# Side-chain requirements of a minibinder against ArsD

The binding site on ArsD, an arsenite efflux metallochaperone from Bacillaceae, posed a mixed chemical problem. Its loops presented sulfur-containing side chains and exposed backbone groups, while the adjoining helices placed nonpolar residues beside charged ones. A 92-residue minibinder had to match both surfaces with two helices and their flanking loops.

Target sequence: MSKIRIYDPAMCCATGVCGPSVDPELTRVATAIFLLEKKNIDIARYNLGSEPQAFIDERKIQDLLNTKGTEALPAVMVDGEVKLEGRYPTNEEFAQWASIPVSELTKTETKSKGIELL

Starting binder sequence: NPSEEDRKKFVSNILFKILLEQFKEWAESYKELKEENKKVSKEFREMPRDARKNFRKLLKKFGSKETKKEKKEFIKVFKEFMKEIEKEDEEN

The predicted pose of the binder on its target:
């Protein structure tokens, strides 16, 4: 089971709905992470501004930021290796790392017909 | 995992600089949204305060005489951006 760690820049809107319009990429990523968490995939997301300790405690992220600065973020580690820098994963990449069909990340069954979400 | 020395170097040499750069980018985005009369969420407006709060915690954990200059620079830049935001509000 893969361990996925996402390292966001400090002033990142994790939901995609902080500004005047929806950011569809950030909303897609937030949805994918939520669905992976519901499937008990070992995934976590760290923001540099609110969770700087996670960046301080990871040597490969320190090395990446020492070399490239802010252009390295967002960065993604999978099983202790940096797999992405400067962009978020696609749903295909998430699905591949989690060993699930990508259709599990494109399901549209959300808050409807009285389904309660937390 | 990084040594205590590597953590201190990262905080003093890199993390402080990255936070300043991203705060400057936030301030520019905020100014543009204000000029276009676009609404922003409370979450967006409060992003720099959360970053500042956590930066202070880092200085307590990893602070040394060597990080004193970086702390002063962060506070100075933060004050300058808050002044610029307040000045813009007064001119509108």
């Amino acid at each position: 089971m893969s361990k996925i760690r996402i390292y966001d820049p400090a002033m990142c809107c994790a939901t995609g709905v902080c500004g005047p319009s929806v950011d569809p990429e950030l909303t897609r990523v937030a949805t994918a992470i939520f669905l992976l968490e519901k499937k008990n995939i070992d995934i976590a997301r760290y923001n540099l501004g609110s969770e700087p300790q996670a960046f301080i405690d990871e040597r490969k992220i320190q090395d990446l930021l020492n070399t490239k600065g802010t252009e390295a973020l967002p960065a993604v580690m999978v099983d202790g290796e940096v797999k992405l820098e400067g962009r978020y994963p696609t749903n295909e990449e998430f699905a591949q790392w989690a060993s699930i069909p990508v259709s599990e990340l494109t399901k549209t069954e959300t808050k409807s017909k009285g389904i309660e979400l937390l | 995992n990084p040594s205590e020395e590597d953590r201190k170097k990262f905080v003093s040499n890199i993390l402080f600089k990255i936070l300043l750069e991203q705060f400057k980018e936030w301030a520019e985005s905020y100014k543009e949204l204000k000029e276009e009369n676009k609404k922003v969420s409370k979450e967006f407006r409060e992003m720099p305060r959360d970053a500042r709060k956590n930066f202070r915690k880092l200085l307590k954990k990893f602070g040394s005489k060597e990080t004193k200059k970086e702390k002063k620079e962060f506070i100075k830049v933060f004050k300058e951006f808050m002044k610029e935001i307040e000045k813009e509000d007064e001119e509108n």

All structures and all shifts in binding were computed predictions, and none was checked by experiment. Each round compared one mutation with the parent sequence, meaning the best design up to that point, and only improvements were carried forward.

## Round 1: Pro2→Tyr

Where Pro2→Tyr was made, the binder's predicted affinity slipped. In the binder's N-terminal loop, proline had rested against target Asp57, Glu58, Arg59 and Gln62. Tyrosine reached only Gln62, to which it formed a hydrogen bond. The salt bridges from binder Asp6 to target Arg59 and from binder Arg7 to target Asp57 also disappeared, which probably outweighed the new bond.

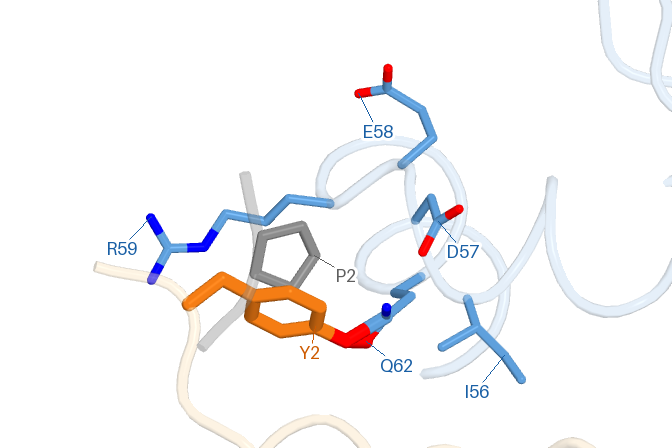
Binder Pro2→Tyr, with the old side chain in gray, the new one in orange, and target residues including Asp57, Arg59 and Gln62 in blue. Here and below, any dashes link polar atoms that lie close in one sampled model; the discussion ignores those that don't recur across predictions.

## Round 2: Phe10→Leu

The Phe10→Leu change was about neutral for predicted binding and was not kept. Phenylalanine in binder helix 1 had covered target Ile56, Gln62 and Leu65, whereas the smaller leucine only grazed target Asn66. Binder Pro2 also lost most of its contacts. A new hydrogen bond from binder Arg7 to target Gln62 may have compensated, although Arg7 also approached the like charge of target Arg59.

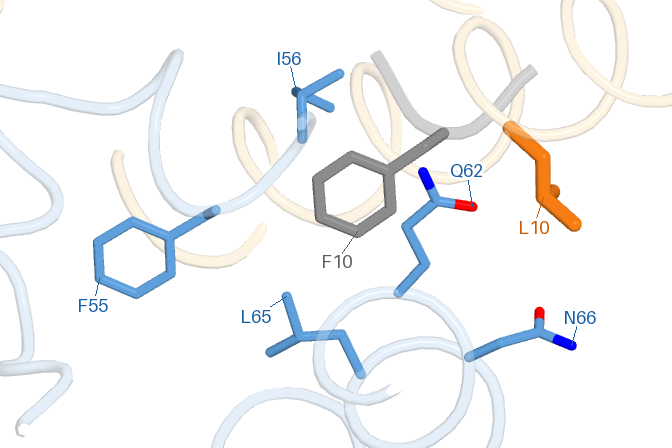
Binder Phe10→Leu beside target Ile56, Gln62, Leu65 and Asn66.

## Round 3: Glu21→Arg

In the Glu21→Arg variant, the modelled interaction with the target was preserved. Both side chains met target Thr70 from helix 1, and arginine added a salt bridge to target Glu71. The pairing brought no clear benefit, perhaps because surface charges give up favorable contact with water when they pair. The parent sequence kept glutamate.

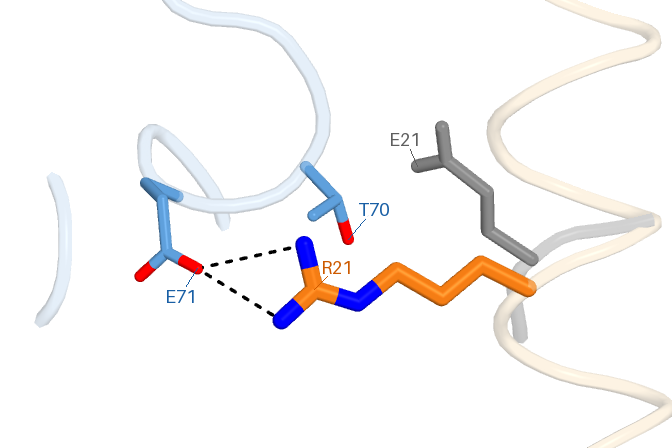
Binder Glu21→Arg with target Thr70 and Glu71.

## Round 4: Phe10→Thr

With Phe10→Thr, the binder's predicted affinity fell. Threonine held no stable contact with the target, giving up those the ring had made with target Ile56, Gln62 and Leu65. Binder Arg7 again approached target Arg59, this time without the hydrogen bond to Gln62. Since leucine had been tolerated, the penalty may have reflected that missing bond, or threonine's polarity and poorer fit to a helix.

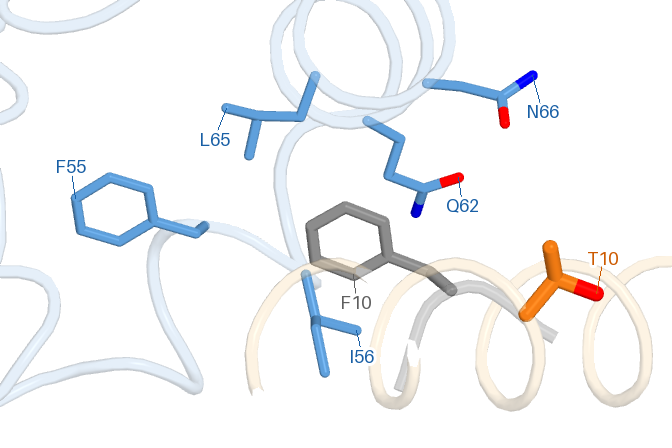
Binder Phe10→Thr near target Ile56, Gln62 and Leu65.

## Round 5: Asn54→Leu

The Asn54→Leu change hurt predicted binding severely. From binder helix 2, asparagine had hydrogen-bonded to the backbone of target Gly49 and lain against target Ser50 and Pro52. The variant could not be placed reliably on the target, so its contacts were unknown. Leucine is similar in size but lacks the amide, which suggested that this target loop needed a polar partner.

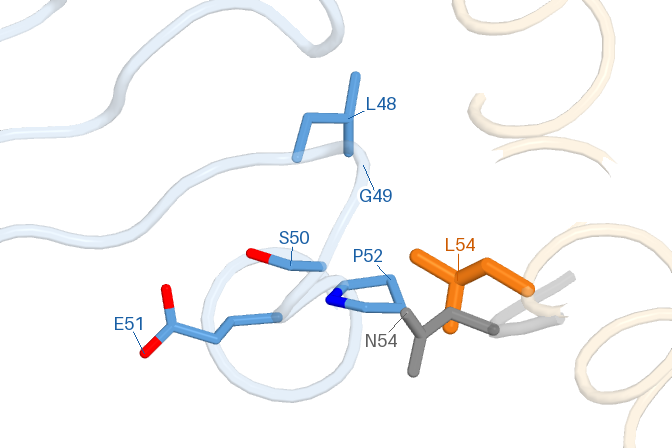
Binder Asn54→Leu with target Gly49, Ser50 and Pro52.

## Round 6: Asp6→Met

In the Asp6→Met variant, the computed interaction was weakened. Aspartate in helix 1 had formed a salt bridge with target Arg59. Methionine still touched that arginine but offered no opposing charge, and binder Pro2 lost its contacts with target Asp57, Arg59 and Gln62. The same Pro2 losses had been tolerated in round 2, so the broken salt bridge was the likelier cause.

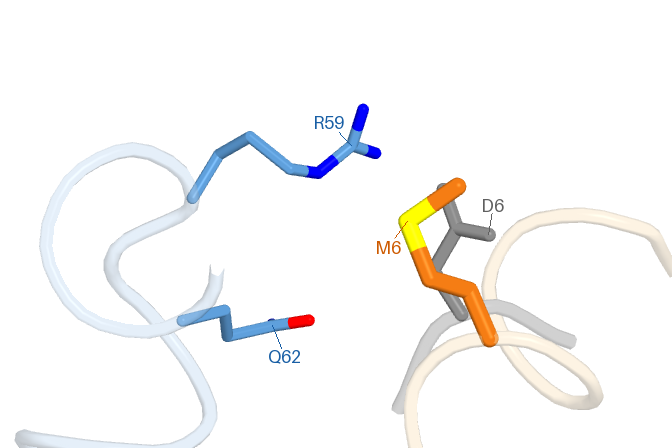
Binder Asp6→Met beside target Arg59 and Gln62.

## Round 7: Leu19→Ile

Where Leu19→Ile was made, predicted affinity was preserved. Both isomers sat against target Leu48 from helix 1, and no other contact changed. This nonpolar contact appeared indifferent to where the side chain branched, and leucine stayed in the parent sequence.

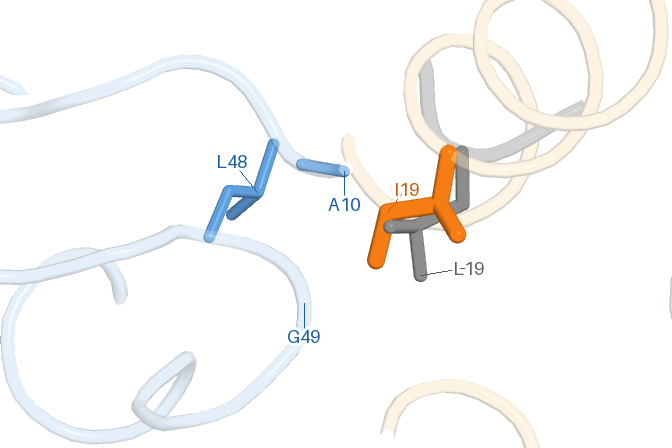
Binder Leu19→Ile near target Ala10, Leu48 and Gly49.

## Round 8: Glu43→Gln

The Glu43→Gln change was roughly neutral for modelled binding and was not adopted. Glutamate in helix 2 had leaned on target Cys18, while glutamine only brushed target Thr15 and Cys18. Elsewhere, binder Ala51 gained contact with target Gly49, and binder Arg7 left target Ile56. Neither the charge at binder position 43 nor its contact seemed to contribute much.

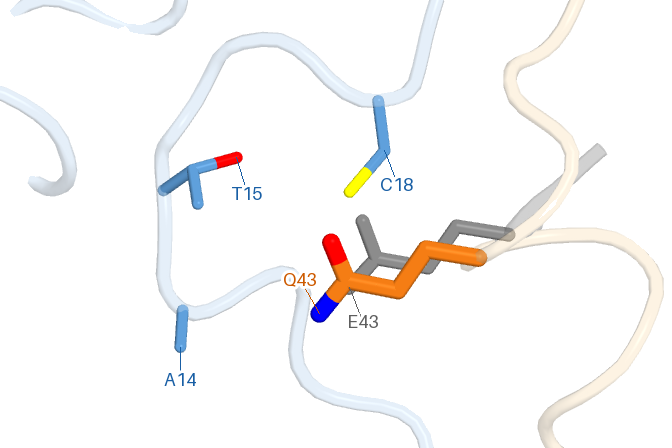
Binder Glu43→Gln with target Ala14, Thr15 and Cys18.

## Round 9: Gln22→Glu

In the Gln22→Glu variant, the predicted interaction held at about the same strength. Glutamine in helix 1 had touched target Pro9, Ala10 and Thr70 and hydrogen-bonded to the Ala10 backbone. Glutamate lost Thr70 but bonded to the backbones of both target Ala10 and Met11. Either side chain can accept hydrogen bonds, which plausibly made them interchangeable. Glutamine was retained.

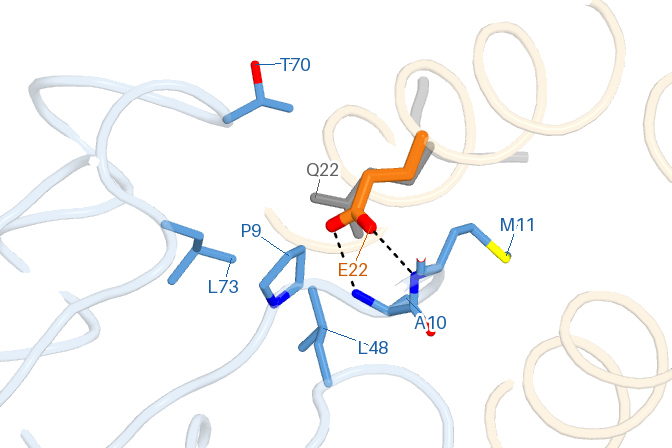
Binder Gln22→Glu among target Pro9, Ala10, Met11 and Thr70.

## Round 10: Ile18→Thr

With Ile18→Thr, the binder's computed affinity dropped. Isoleucine in helix 1 had spanned target Leu48, Leu65, Gly69 and Thr70. Threonine kept only Leu48 and Thr70, and binder Leu15 lost contact with target Ile56. A shorter side chain bearing a hydroxyl was probably a poor cover for the target's leucines. The starting design remained the parent sequence.

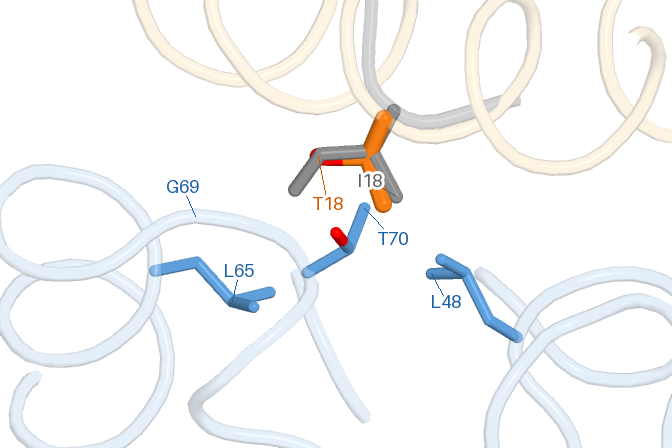
Binder Ile18→Thr with target Leu48, Leu65, Gly69 and Thr70.

## Round 11: Ala51→Leu

The Ala51→Leu change helped predicted binding, and the variant became the parent sequence. Both residues contacted target Met11 from helix 2, but the larger leucine likely buried more of that flexible, nonpolar side chain. Around it, binder Met47 gained contact with target Cys18, while binder Phe23 lost contact with target Met11.

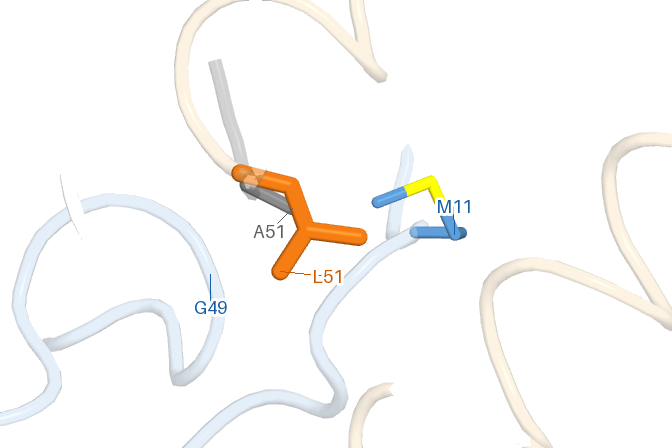
Binder Ala51→Leu beside target Met11 and Gly49.

## Round 12: Met47→His

In the Met47→His variant, built on the parent sequence carrying Leu51, the modelled interaction was preserved. Methionine in helix 2 had reached target Met11, Cys13 and Cys18, whereas the more rigid, polar histidine reached only Met11. The cysteine contacts therefore seemed dispensable in this background. With no gain, methionine stayed.

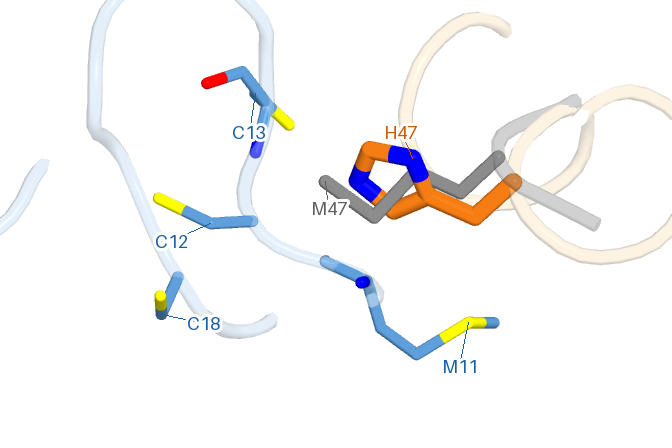
Binder Met47→His near target Met11, Cys12, Cys13 and Cys18.

## Round 13: Leu15→Ile

Where Leu15→Ile was made, predicted affinity declined. Isoleucine kept this helix 1 position's contacts with target Leu48 and Ile56 and added target Leu65. Binder Pro2 lost most of its contacts and binder Arg7 moved toward target Arg59 and Gln62, but the same shifts had been harmless in round 2. The contacts thus did not clearly explain the loss, although branching next to the backbone may have fitted poorly here.

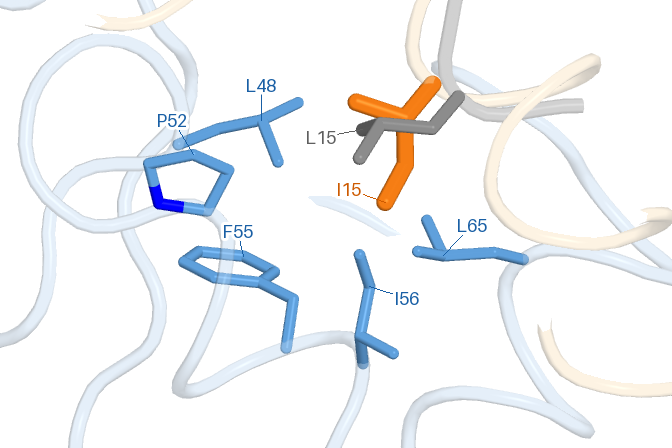
Binder Leu15→Ile among target Leu48, Ile56 and Leu65.

## Round 14: Ser41→Ile

The Ser41→Ile change greatly hurt predicted binding. Serine, in the loop between the binder's helices, had nestled against target Cys18 and hydrogen-bonded to its backbone through both main chain and side chain. No dependable binding geometry emerged for the variant. Isoleucine removed the hydroxyl and added bulk, which may have prevented the two backbones from pairing.

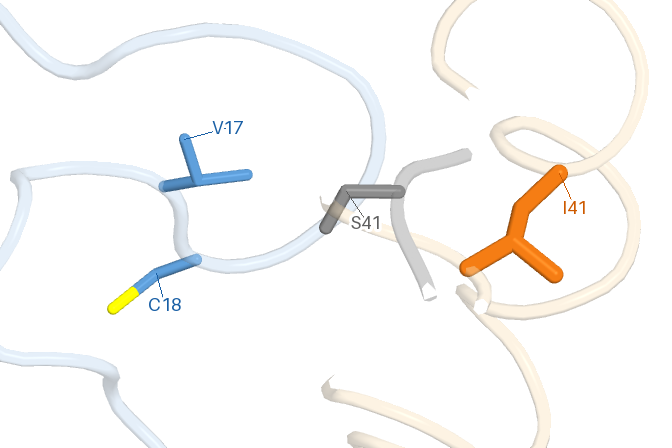
Binder Ser41→Ile with target Val17 and Cys18.

## Round 15: Asp50→Thr

In the Asp50→Thr variant, the predicted interaction was strengthened, and Thr50 joined Leu51 in the parent sequence. Aspartate in helix 2 had only skimmed target Gly49 and Ser50. Threonine settled against Ser50, and binder Leu51 gained contact with Gly49, although binder Met47 lost target Cys18. An uncharged side chain is easier to withdraw from water, which may have allowed a closer fit to this loop.

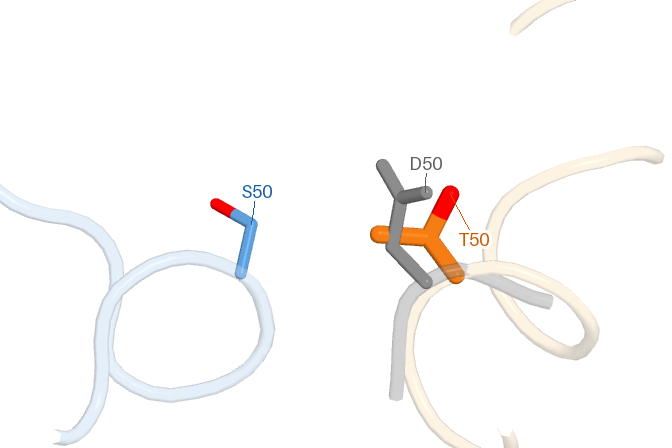
Binder Asp50→Thr beside target Ser50.

## Round 16: Met47→His

When Met47→His was made in the parent sequence carrying both Thr50 and Leu51, predicted affinity fell sharply. Methionine had touched target Met11 and Cys13, and histidine again kept only Met11. This time, binder Leu51 also lost target Met11, and binder Asn54 no longer lay closely against target Gly49. The background differed from round 12 only by Thr50, suggesting that the altered seating of helix 2 depended more heavily on methionine.

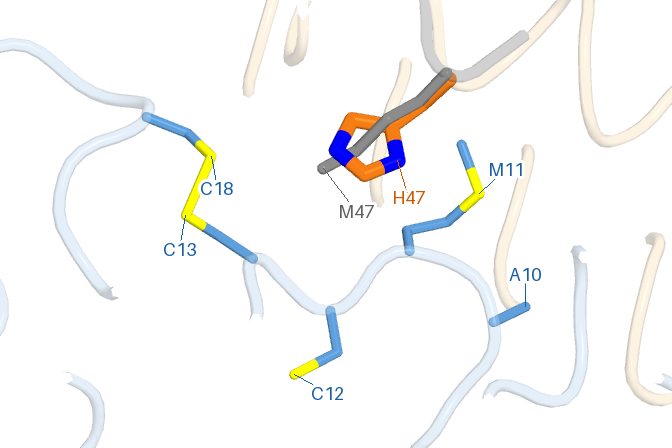
Binder Met47→His with target Ala10, Met11, Cys13 and Cys18.

## Round 17: Phe10→Tyr

The Phe10→Tyr change hurt computed binding badly. Despite keeping the ring, tyrosine lost target Ile56, Gln62 and Leu65 and made only glancing contact with target Asn66. Binder Pro2 again lost most of its contacts. Leucine had shown similar losses without penalty, albeit in an earlier parent sequence, so these alone did not explain the result. Both unfavorable replacements carried a hydroxyl, which may have been costly to place on this largely nonpolar patch.

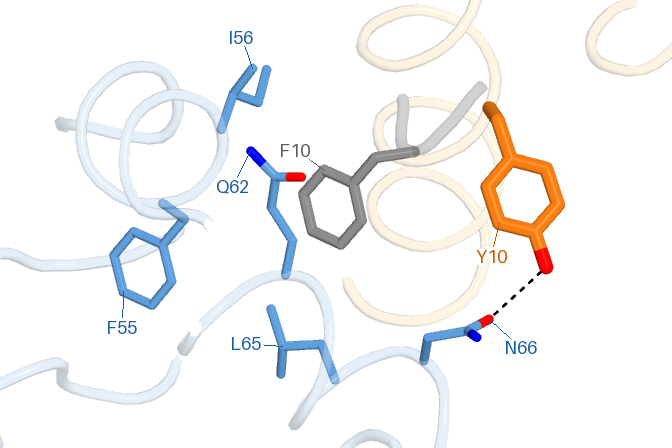
Binder Phe10→Tyr near target Ile56, Gln62, Leu65 and Asn66.

## Round 18: Leu58→Ala

In the Leu58→Ala variant, the predicted interaction was greatly weakened. Leucine in helix 2 had covered target Pro52, whereas alanine left it and scarcely reached target Ile56. Binder Asn54 also lost its close fit against target Gly49. New contacts elsewhere, including binder Phe10 with target Phe55, did not compensate. A methyl group was probably too small to support this part of the helix against the target.

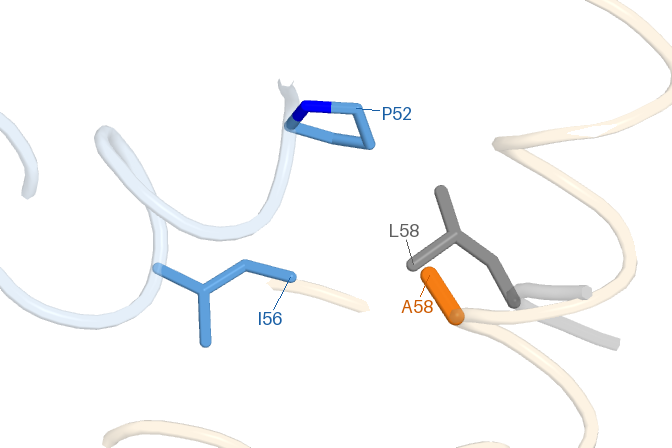
Binder Leu58→Ala with target Pro52 and Ile56.

## The design carrying Asp50→Thr and Ala51→Leu

The best design overall came from round 15 and differed from the start only by Asp50→Thr and Ala51→Leu, neighbors in helix 2. It was predicted to bind far better than the starting design, and its interface was modelled with confidence.

Final binder sequence: NPSEEDRKKFVSNILFKILLEQFKEWAESYKELKEENKKVSKEFREMPRTLRKNFRKLLKKFGSKETKKEKKEFIKVFKEFMKEIEKEDEEN

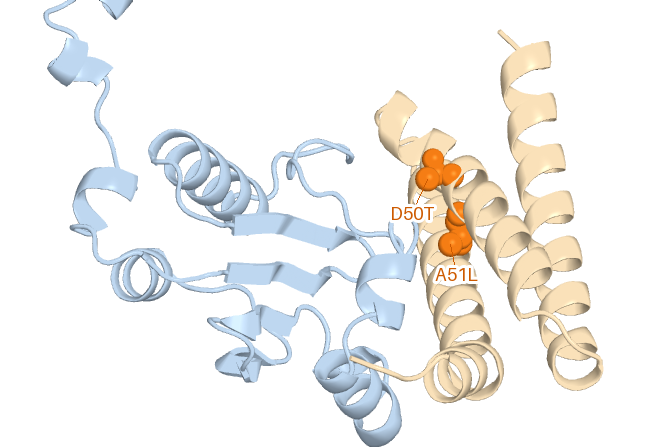
The whole final complex, with the target in pale blue, the binder in pale orange, and binder Thr50 and Leu51 as orange spheres.

## What the predictions favored at this site

Against target Leu48, Ile56 and Leu65, the predictions favored a nonpolar face on binder helix 1: phenylalanine or leucine at position 10, leucine at 15, isoleucine at 18, and either isomer at 19. On helix 2 they favored substantial nonpolar side chains, with Met47 and Leu51 around target Met11 and Leu58 on target Pro52, together with uncharged Thr50 beside target Ser50.

Along the target's loop backbones, they favored hydrogen-bonding partners: binder Ser41 for Cys18, binder Asn54 for Gly49, and glutamine or glutamate at binder position 22 for Ala10. Near the binder's N terminus, they favored Pro2 and an Asp6 paired with target Arg59, while charge mattered little at binder positions 21, 22 and 43.

The predictions argued against hydroxyl-bearing residues at binder positions 10 and 18, isoleucine at 15, a truncated side chain at 58, and nonpolar replacements at 6, 41 or 54. They also disfavored histidine at 47 once Thr50 was present, so a mutation tolerated in one parent sequence could not be assumed safe in the next.